User: The target is an IclR-ED domain-containing protein from Klebsiella pneumoniae.

Target sequence: MGSGCPFSVPPGRLWLASLPEAECETVLQRITREQRTPYTVTDIASLMEKIAQVRRQGYATIEQEFEIGMLVLAVPLTDREGTWWGALSLTSHQSRTSLEALCRDHLDLLYSAQAMLVG

Starting nanobody, numbered sequentially: QVQLVESGGGLVQAGGSLRLSCAASGLTFSTAVLGWFRQAPGKEREFVAAINSGGSTNYADSVKGRFTISRDNSKNTQYLQMNSLKPEDTAVYYCAAAARIRGLPGYWALYWGQGTQVTVSS

Folding the sequences together gives this model.
Amino acid sequence: MGSGCPFSVPPGRLWLASLPEAECETVLQRITREQRTPYTVTDIASLMEKIAQVRRQGYATIEQEFEIGMLVLAVPLTDREGTWWGALSLTSHQSRTSLEALCRDHLDLLYSAQAMLVG
Amino acid sequence: QVQLVESGGGLVQAGGSLRLSCAASGLTFSTAVLGWFRQAPGKEREFVAAINSGGSTNYADSVKGRFTISRDNSKNTQYLQMNSLKPEDTAVYYCAAAARIRGLPGYWALYWGQGTQVTVSS
């Protein structure tokens, strides 16, 4: 992961979810976990739970953790052999939609949009 | 702020052609992967075509041989040439761009426009 703040953005949570659990926890302990909004999850145990959810569902969401009102949905980019190449994300705002609606309306589209990048 | 604006939609008879255009502001297309999606009434939005920064293209099976995607980076614009149109192509067509997230190789942000209606009459 580059110089970004991986724990509070969906591409970073997808990357963290790709790591073995112990390695993921080690990364979280080493980085500065800035409280960017009142909604930012900074507690390691809580972050590990959210990352476990990302592993189970296969996609990542962020609700207001990076910026108030910001909603982000991201899917991993994998090729037909299962090799992980990164992530494709979509950002919206709570004034236009809800997280539930964003996922319902756009998750399948994001998966199909992977074809723009790895197809 | 990023804004993608489609144009060129309209009503056309089956067998006809249309050319859609999409211009961007707040986003430079030259390093982006560009594409088109469409949404027919009562259906989910589906992938139509994409072109990467190197010019390689990818198409949905339903449009191969009939649609051609292209880009003009000097005008910050992409195009979808749609030939041999069928009533099944009737949909709202959305311009899309995937931009690299600075500092994160392999990580992309997806943007799309408001859409333009294409109606193909039999």

Model: Every structure and binding outcome here is predicted from a model, not measured.

User: Does mutating the nanobody's glycine 35 to alanine and tyrosine 107 to threonine weaken or strengthen binding?

Model: It greatly weakens predicted binding. Gly35 grazes the target's Met116, and Tyr107, in CDR3, rests against its Pro11, Trp84, Gly86 and Ala87. The variant cannot be placed reliably. Losing the ring may matter, but so may crowding at 35.

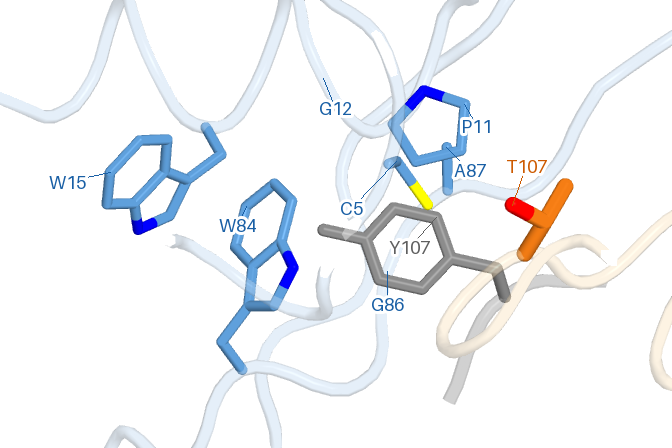
Tyrosine 107 to threonine near Pro11 and Trp84, with the old side chain gray, the new orange and target residues blue. Here and below, any dashes link polar atoms that lie close in one sampled model; only those that persist from model to model count as bonds in the text.

User: Is asparagine 58 to phenylalanine with tyrosine 107 to asparagine a downgrade from the baseline?

Model: Yes, a large predicted downgrade, again without a trustworthy pose. Phenylalanine cannot make the hydrogen bond from Asn58, in CDR2, to the target's Ala115 backbone, and a small amide probably replaces Tyr107's ring poorly. Either could be responsible.

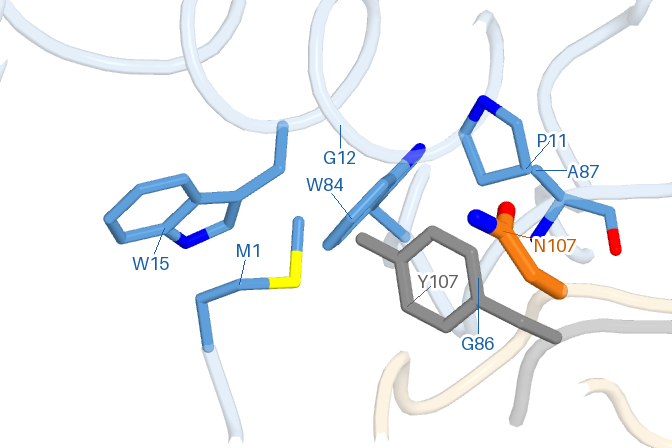
Tyrosine 107 to asparagine, overlaid on the baseline pose near the target's Pro11 and Trp84.

User: How does tyrosine 107 to tryptophan with tryptophan 108 to arginine rank?

Model: About level with the baseline in predicted binding. Trp107 keeps the target's Pro11, trades its other partners for Val9, Pro10, Phe66 and Met70, and hydrogen-bonds to Ser89. Arg108 retains the backbone bonds to the target's Ala87 and Ser89 but loses Leu117, while the binder's Arg102 gains a salt bridge to Glu67. Gains and losses may cancel, and the baseline stays.

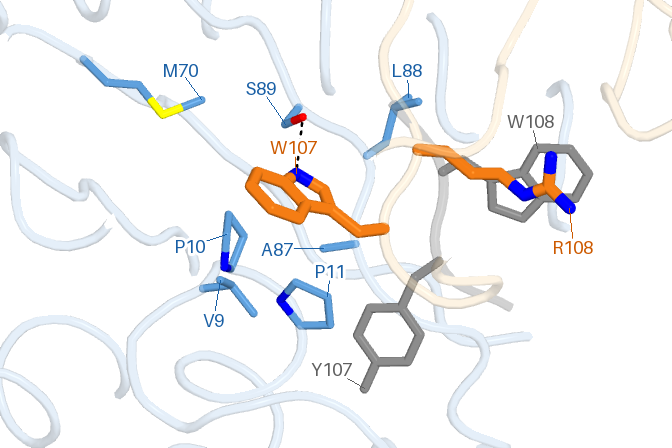
Tyrosine 107 to tryptophan and tryptophan 108 to arginine, beside the target's Pro11, Met70 and Ser89.

User: What is the impact of tyrosine 107 to phenylalanine with alanine 109 to glutamine?

Model: Positive, by prediction, so this becomes the baseline. Phe107 keeps tyrosine's contacts, suggesting the hydroxyl is dispensable. Ala109 hardly reaches the target's Ser89, whereas Gln109 hydrogen-bonds to Ser89 and Thr91 and lies against Leu90. An amide suits those strand hydroxyls, though neither mutation is tested alone.

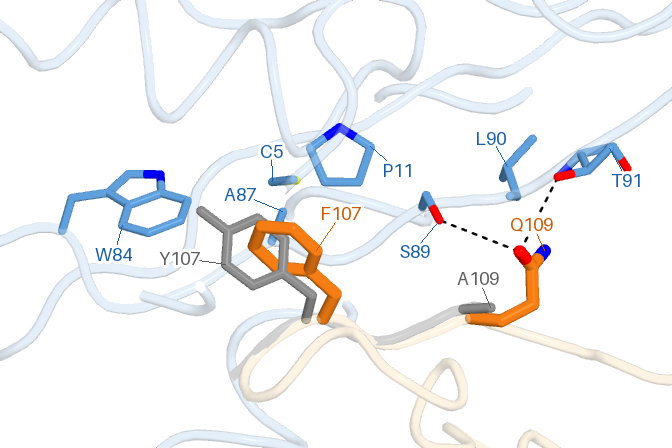
Tyrosine 107 to phenylalanine and alanine 109 to glutamine, with the target's Trp84, Ser89 and Thr91.

User: Would alanine 96 to tyrosine with tryptophan 108 to tyrosine be worth keeping?

Model: Yes, predicted binding improves, and both enter the baseline. The pose shifts, with position 96, at the base of CDR3, exchanging the target's Met116 for helix residue Leu109. Tyr108 adds the target's Leu77 and Trp85 to Leu88 and Leu117, plausibly fitting this hydrophobic patch better. The binder's Asn52 picks up Met116, while its Phe37 leaves Ser112, Ala113 and Met116.

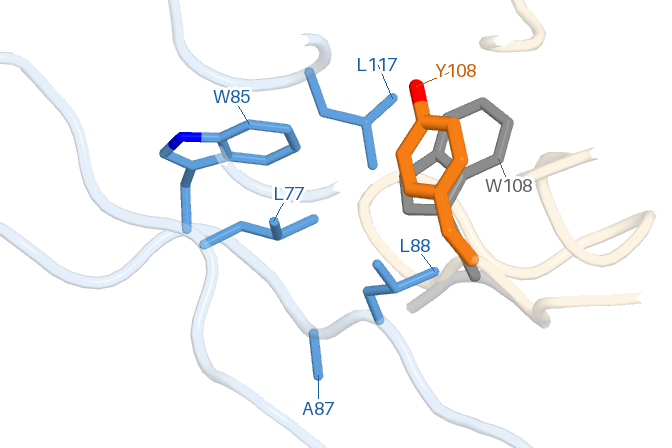
Tryptophan 108 to tyrosine among the target's Leu77, Trp85, Leu88 and Leu117.

User: Do alanine 98 to aspartate and phenylalanine 107 to valine weaken or strengthen binding?

Model: They sharply weaken it in the model, which finds no dependable pose. Ala98 sits at the edge of the target's Leu88, Ala113 and Leu117, likely a poor place for a charge. Valine also removes the ring that covers the target's Pro11, Trp84 and Ala87.

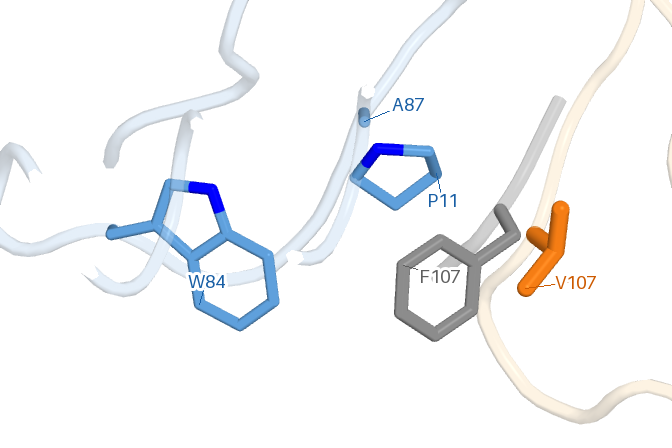
Phenylalanine 107 to valine, overlaid on the baseline pose by the target's Pro11, Trp84 and Ala87.

User: Should tyrosine 96 to asparagine with leucine 104 to isoleucine count as a downgrade?

Model: Yes, a steep predicted one. Position 104 makes no consistent target contact either way, which casts suspicion on 96. Asn96 meets the target's Met116 instead of Leu109, the pose moves, and the binder's Arg45 loses its hydrogen bond to His106. The tyrosine may hold the nanobody in position.

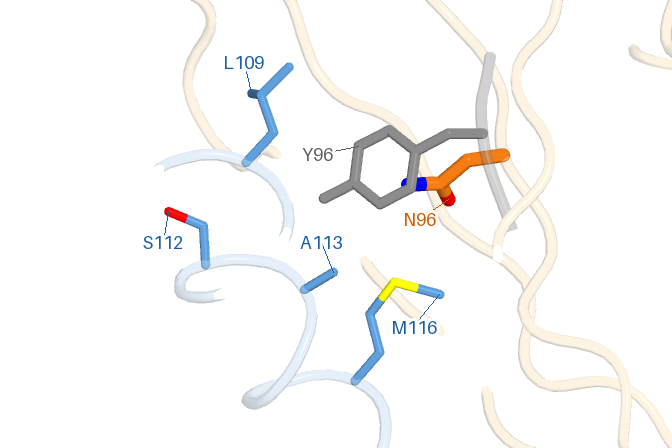
Tyrosine 96 to asparagine beside the target's Leu109 and Met116.

User: Where does asparagine 58 to threonine with tyrosine 96 to methionine rank?

Model: Far below the baseline in predicted binding. Thr58 loses the contact Asn58 now has with the target's Met116. Met96 gives up Leu109 and only brushes Ala113 and Met116, and the binder's Arg45 again lets go of His106. Hydrophobicity alone may not replace the ring at 96.

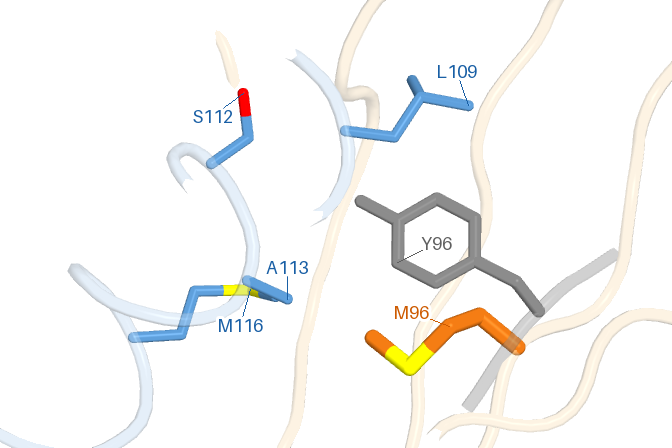
Tyrosine 96 to methionine near the target's Leu109, Ala113 and Met116.

User: How would you describe the effect of serine 56 to aspartate with threonine 57 to valine?

Model: Negligible, according to the prediction, so neither is adopted. Both CDR2 positions just skim the target's Met116 before and after, which probably explains their tolerance.

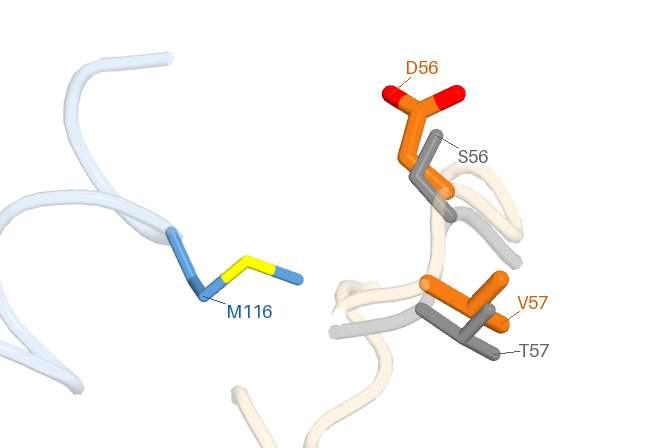
Serine 56 to aspartate and threonine 57 to valine near the target's Met116.

User: Is asparagine 52 to phenylalanine with serine 56 to proline worth adopting?

Model: No, predicted binding falls steeply. Position 52 moves from the target's Met116 to Leu117, and Pro56 has no stable contact. As the pose shifts, the binder's Val33 loses Met116, Tyr96 loses Leu109 and Tyr108 loses Trp85. Either added bulk or proline's rigidity could be displacing CDR2.

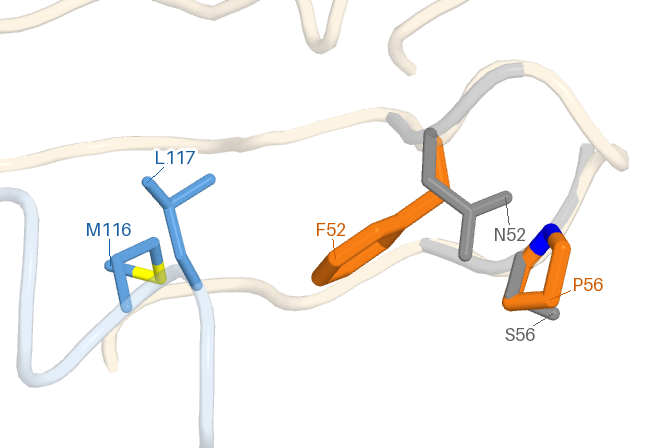
Asparagine 52 to phenylalanine and serine 56 to proline by the target's Met116 and Leu117, with the old binder overlaid on the new pose.

User: Does isoleucine 51 to valine with phenylalanine 107 to serine strengthen or weaken binding?

Model: It weakens predicted binding. Position 51 remains marginal to the target's Met116, but Ser107 abandons Pro11 and Trp84 and scarcely reaches Ala87. The missing ring is the likelier cause.

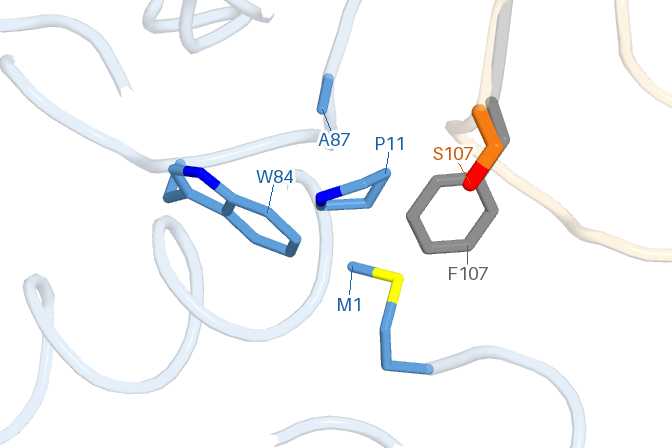
Phenylalanine 107 to serine with the target's Pro11, Trp84 and Ala87.

User: Is valine 33 to isoleucine with leucine 110 to lysine a step down?

Model: Yes, a big predicted step down, with no convincing pose. Val33, in CDR1, touches the target's Met116 and Leu117, where isoleucine might crowd. The binder's Leu110 bonds to Ser89 backbone to backbone and nestles among the target's Leu90, Leu109 and Leu110, where a lysine charge is probably costly to bury.

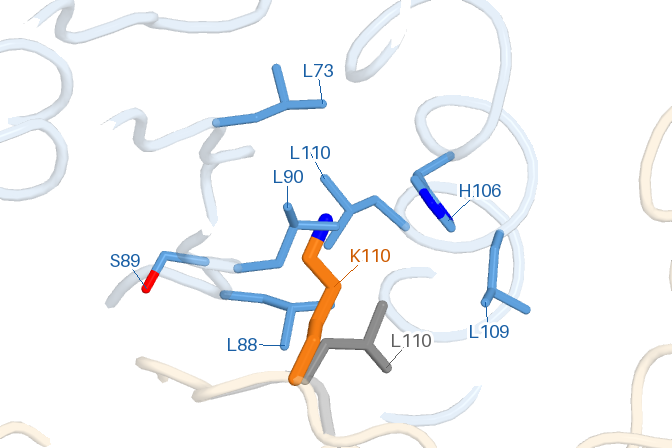
Leucine 110 to lysine, overlaid on the baseline pose among the target's Leu90, Leu109 and Leu110.

User: How does threonine 57 to serine with tyrosine 108 to serine compare with the baseline?

Model: Its predicted binding ranks far below. Position 57 still only grazes the target's Met116. Ser108 preserves the backbone bonds to Ala87 and Ser89 but vacates Leu77, Trp85, Leu88 and Leu117, suggesting that backbone pairing alone is insufficient.

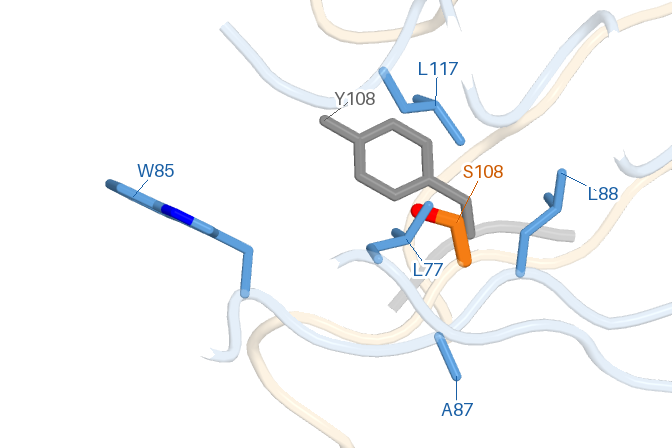
Tyrosine 108 to serine beside the target's Leu77, Trp85, Leu88 and Leu117.

User: What impact does threonine 57 to asparagine with tyrosine 108 to leucine have?

Model: A strongly negative one, by prediction, and the pose becomes uncertain. Position 57 is peripheral, so Leu108 is the likelier cause. Though hydrophobic, it may lack the reach of tyrosine, tryptophan or the arginine tolerated alongside Trp107.

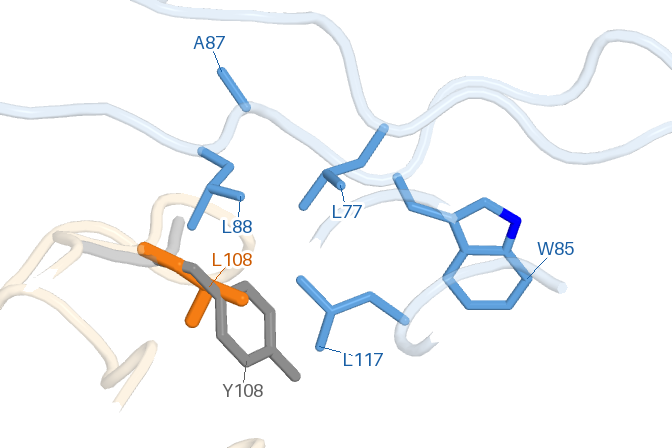
Tyrosine 108 to leucine near the target's Leu77, Trp85 and Leu117.

User: Would asparagine 58 to serine with glutamine 109 to glutamate be worth keeping?

Model: Yes, predicted binding improves, making this the baseline. Ser58 maintains contact with the target's Met116. Gln109 has been hydrogen-bonding to Ser89's side chain and backbone, while Glu109 bonds to Ser89 and to both the side chain and backbone of Thr91, still touching Leu90. A carboxylate accepts such bonds well, though Ser58 may share the credit.

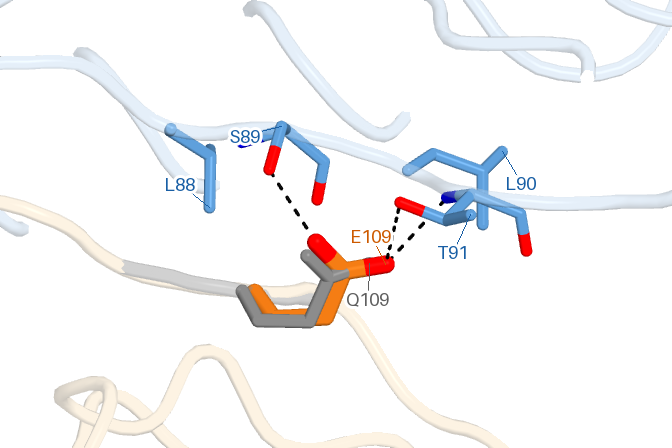
Glutamine 109 to glutamate with the target's Ser89, Leu90 and Thr91.

User: Do asparagine 52 to tyrosine and tyrosine 96 to lysine weaken or strengthen binding?

Model: They severely weaken predicted binding, leaving no credible pose. A bulky ring replaces Asn52 beside the target's Met116, and a charge replaces the ring against its Leu109. Either could disrupt the fit.

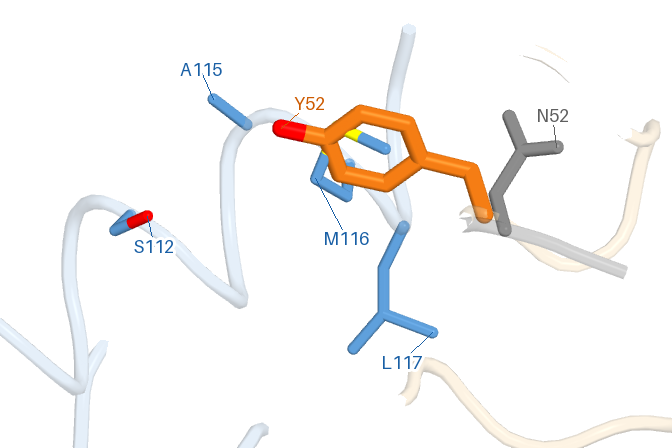
Asparagine 52 to tyrosine, overlaid on the baseline pose by the target's Met116 and Leu117.

User: Which design is best overall, and what does this target want?

Model: The best carries Ser58, Tyr96, Phe107, Tyr108 and Glu109. It has a confidently modelled interface and far better predicted binding than the start.

Final sequence: QVQLVESGGGLVQAGGSLRLSCAASGLTFSTAVLGWFRQAPGKEREFVAAINSGGSTSYADSVKGRFTISRDNSKNTQYLQMNSLKPEDTAVYYCYAAARIRGLPGFYELYWGQGTQVTVSS

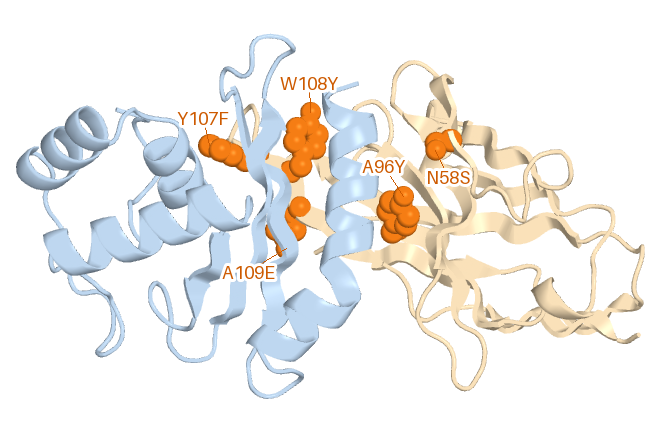
The final complex, with the target pale blue, the binder pale orange and the mutated side chains as orange spheres.

The predictions favor a CDR3 whose backbone, at 106, 108 and 110, pairs with the target's strand at Ala87 and Ser89. Along it, they favor an aromatic ring at 107 against Pro11 and Trp84, tyrosine at 108 in the hydrophobic patch, a hydrogen-bond acceptor at 109 for Ser89 and Thr91, and leucine at 110. Against the target's helix, they favor tyrosine at 96 on Leu109 and compact residues at 33, 52 and 58 around Met116, while 56 and 57 allow some variation.

Since every mutation comes paired, individual roles are inferred. The predictions argue against small side chains at 107 or 108, replacing Tyr96, rings at 52, and charges at 98 or 110.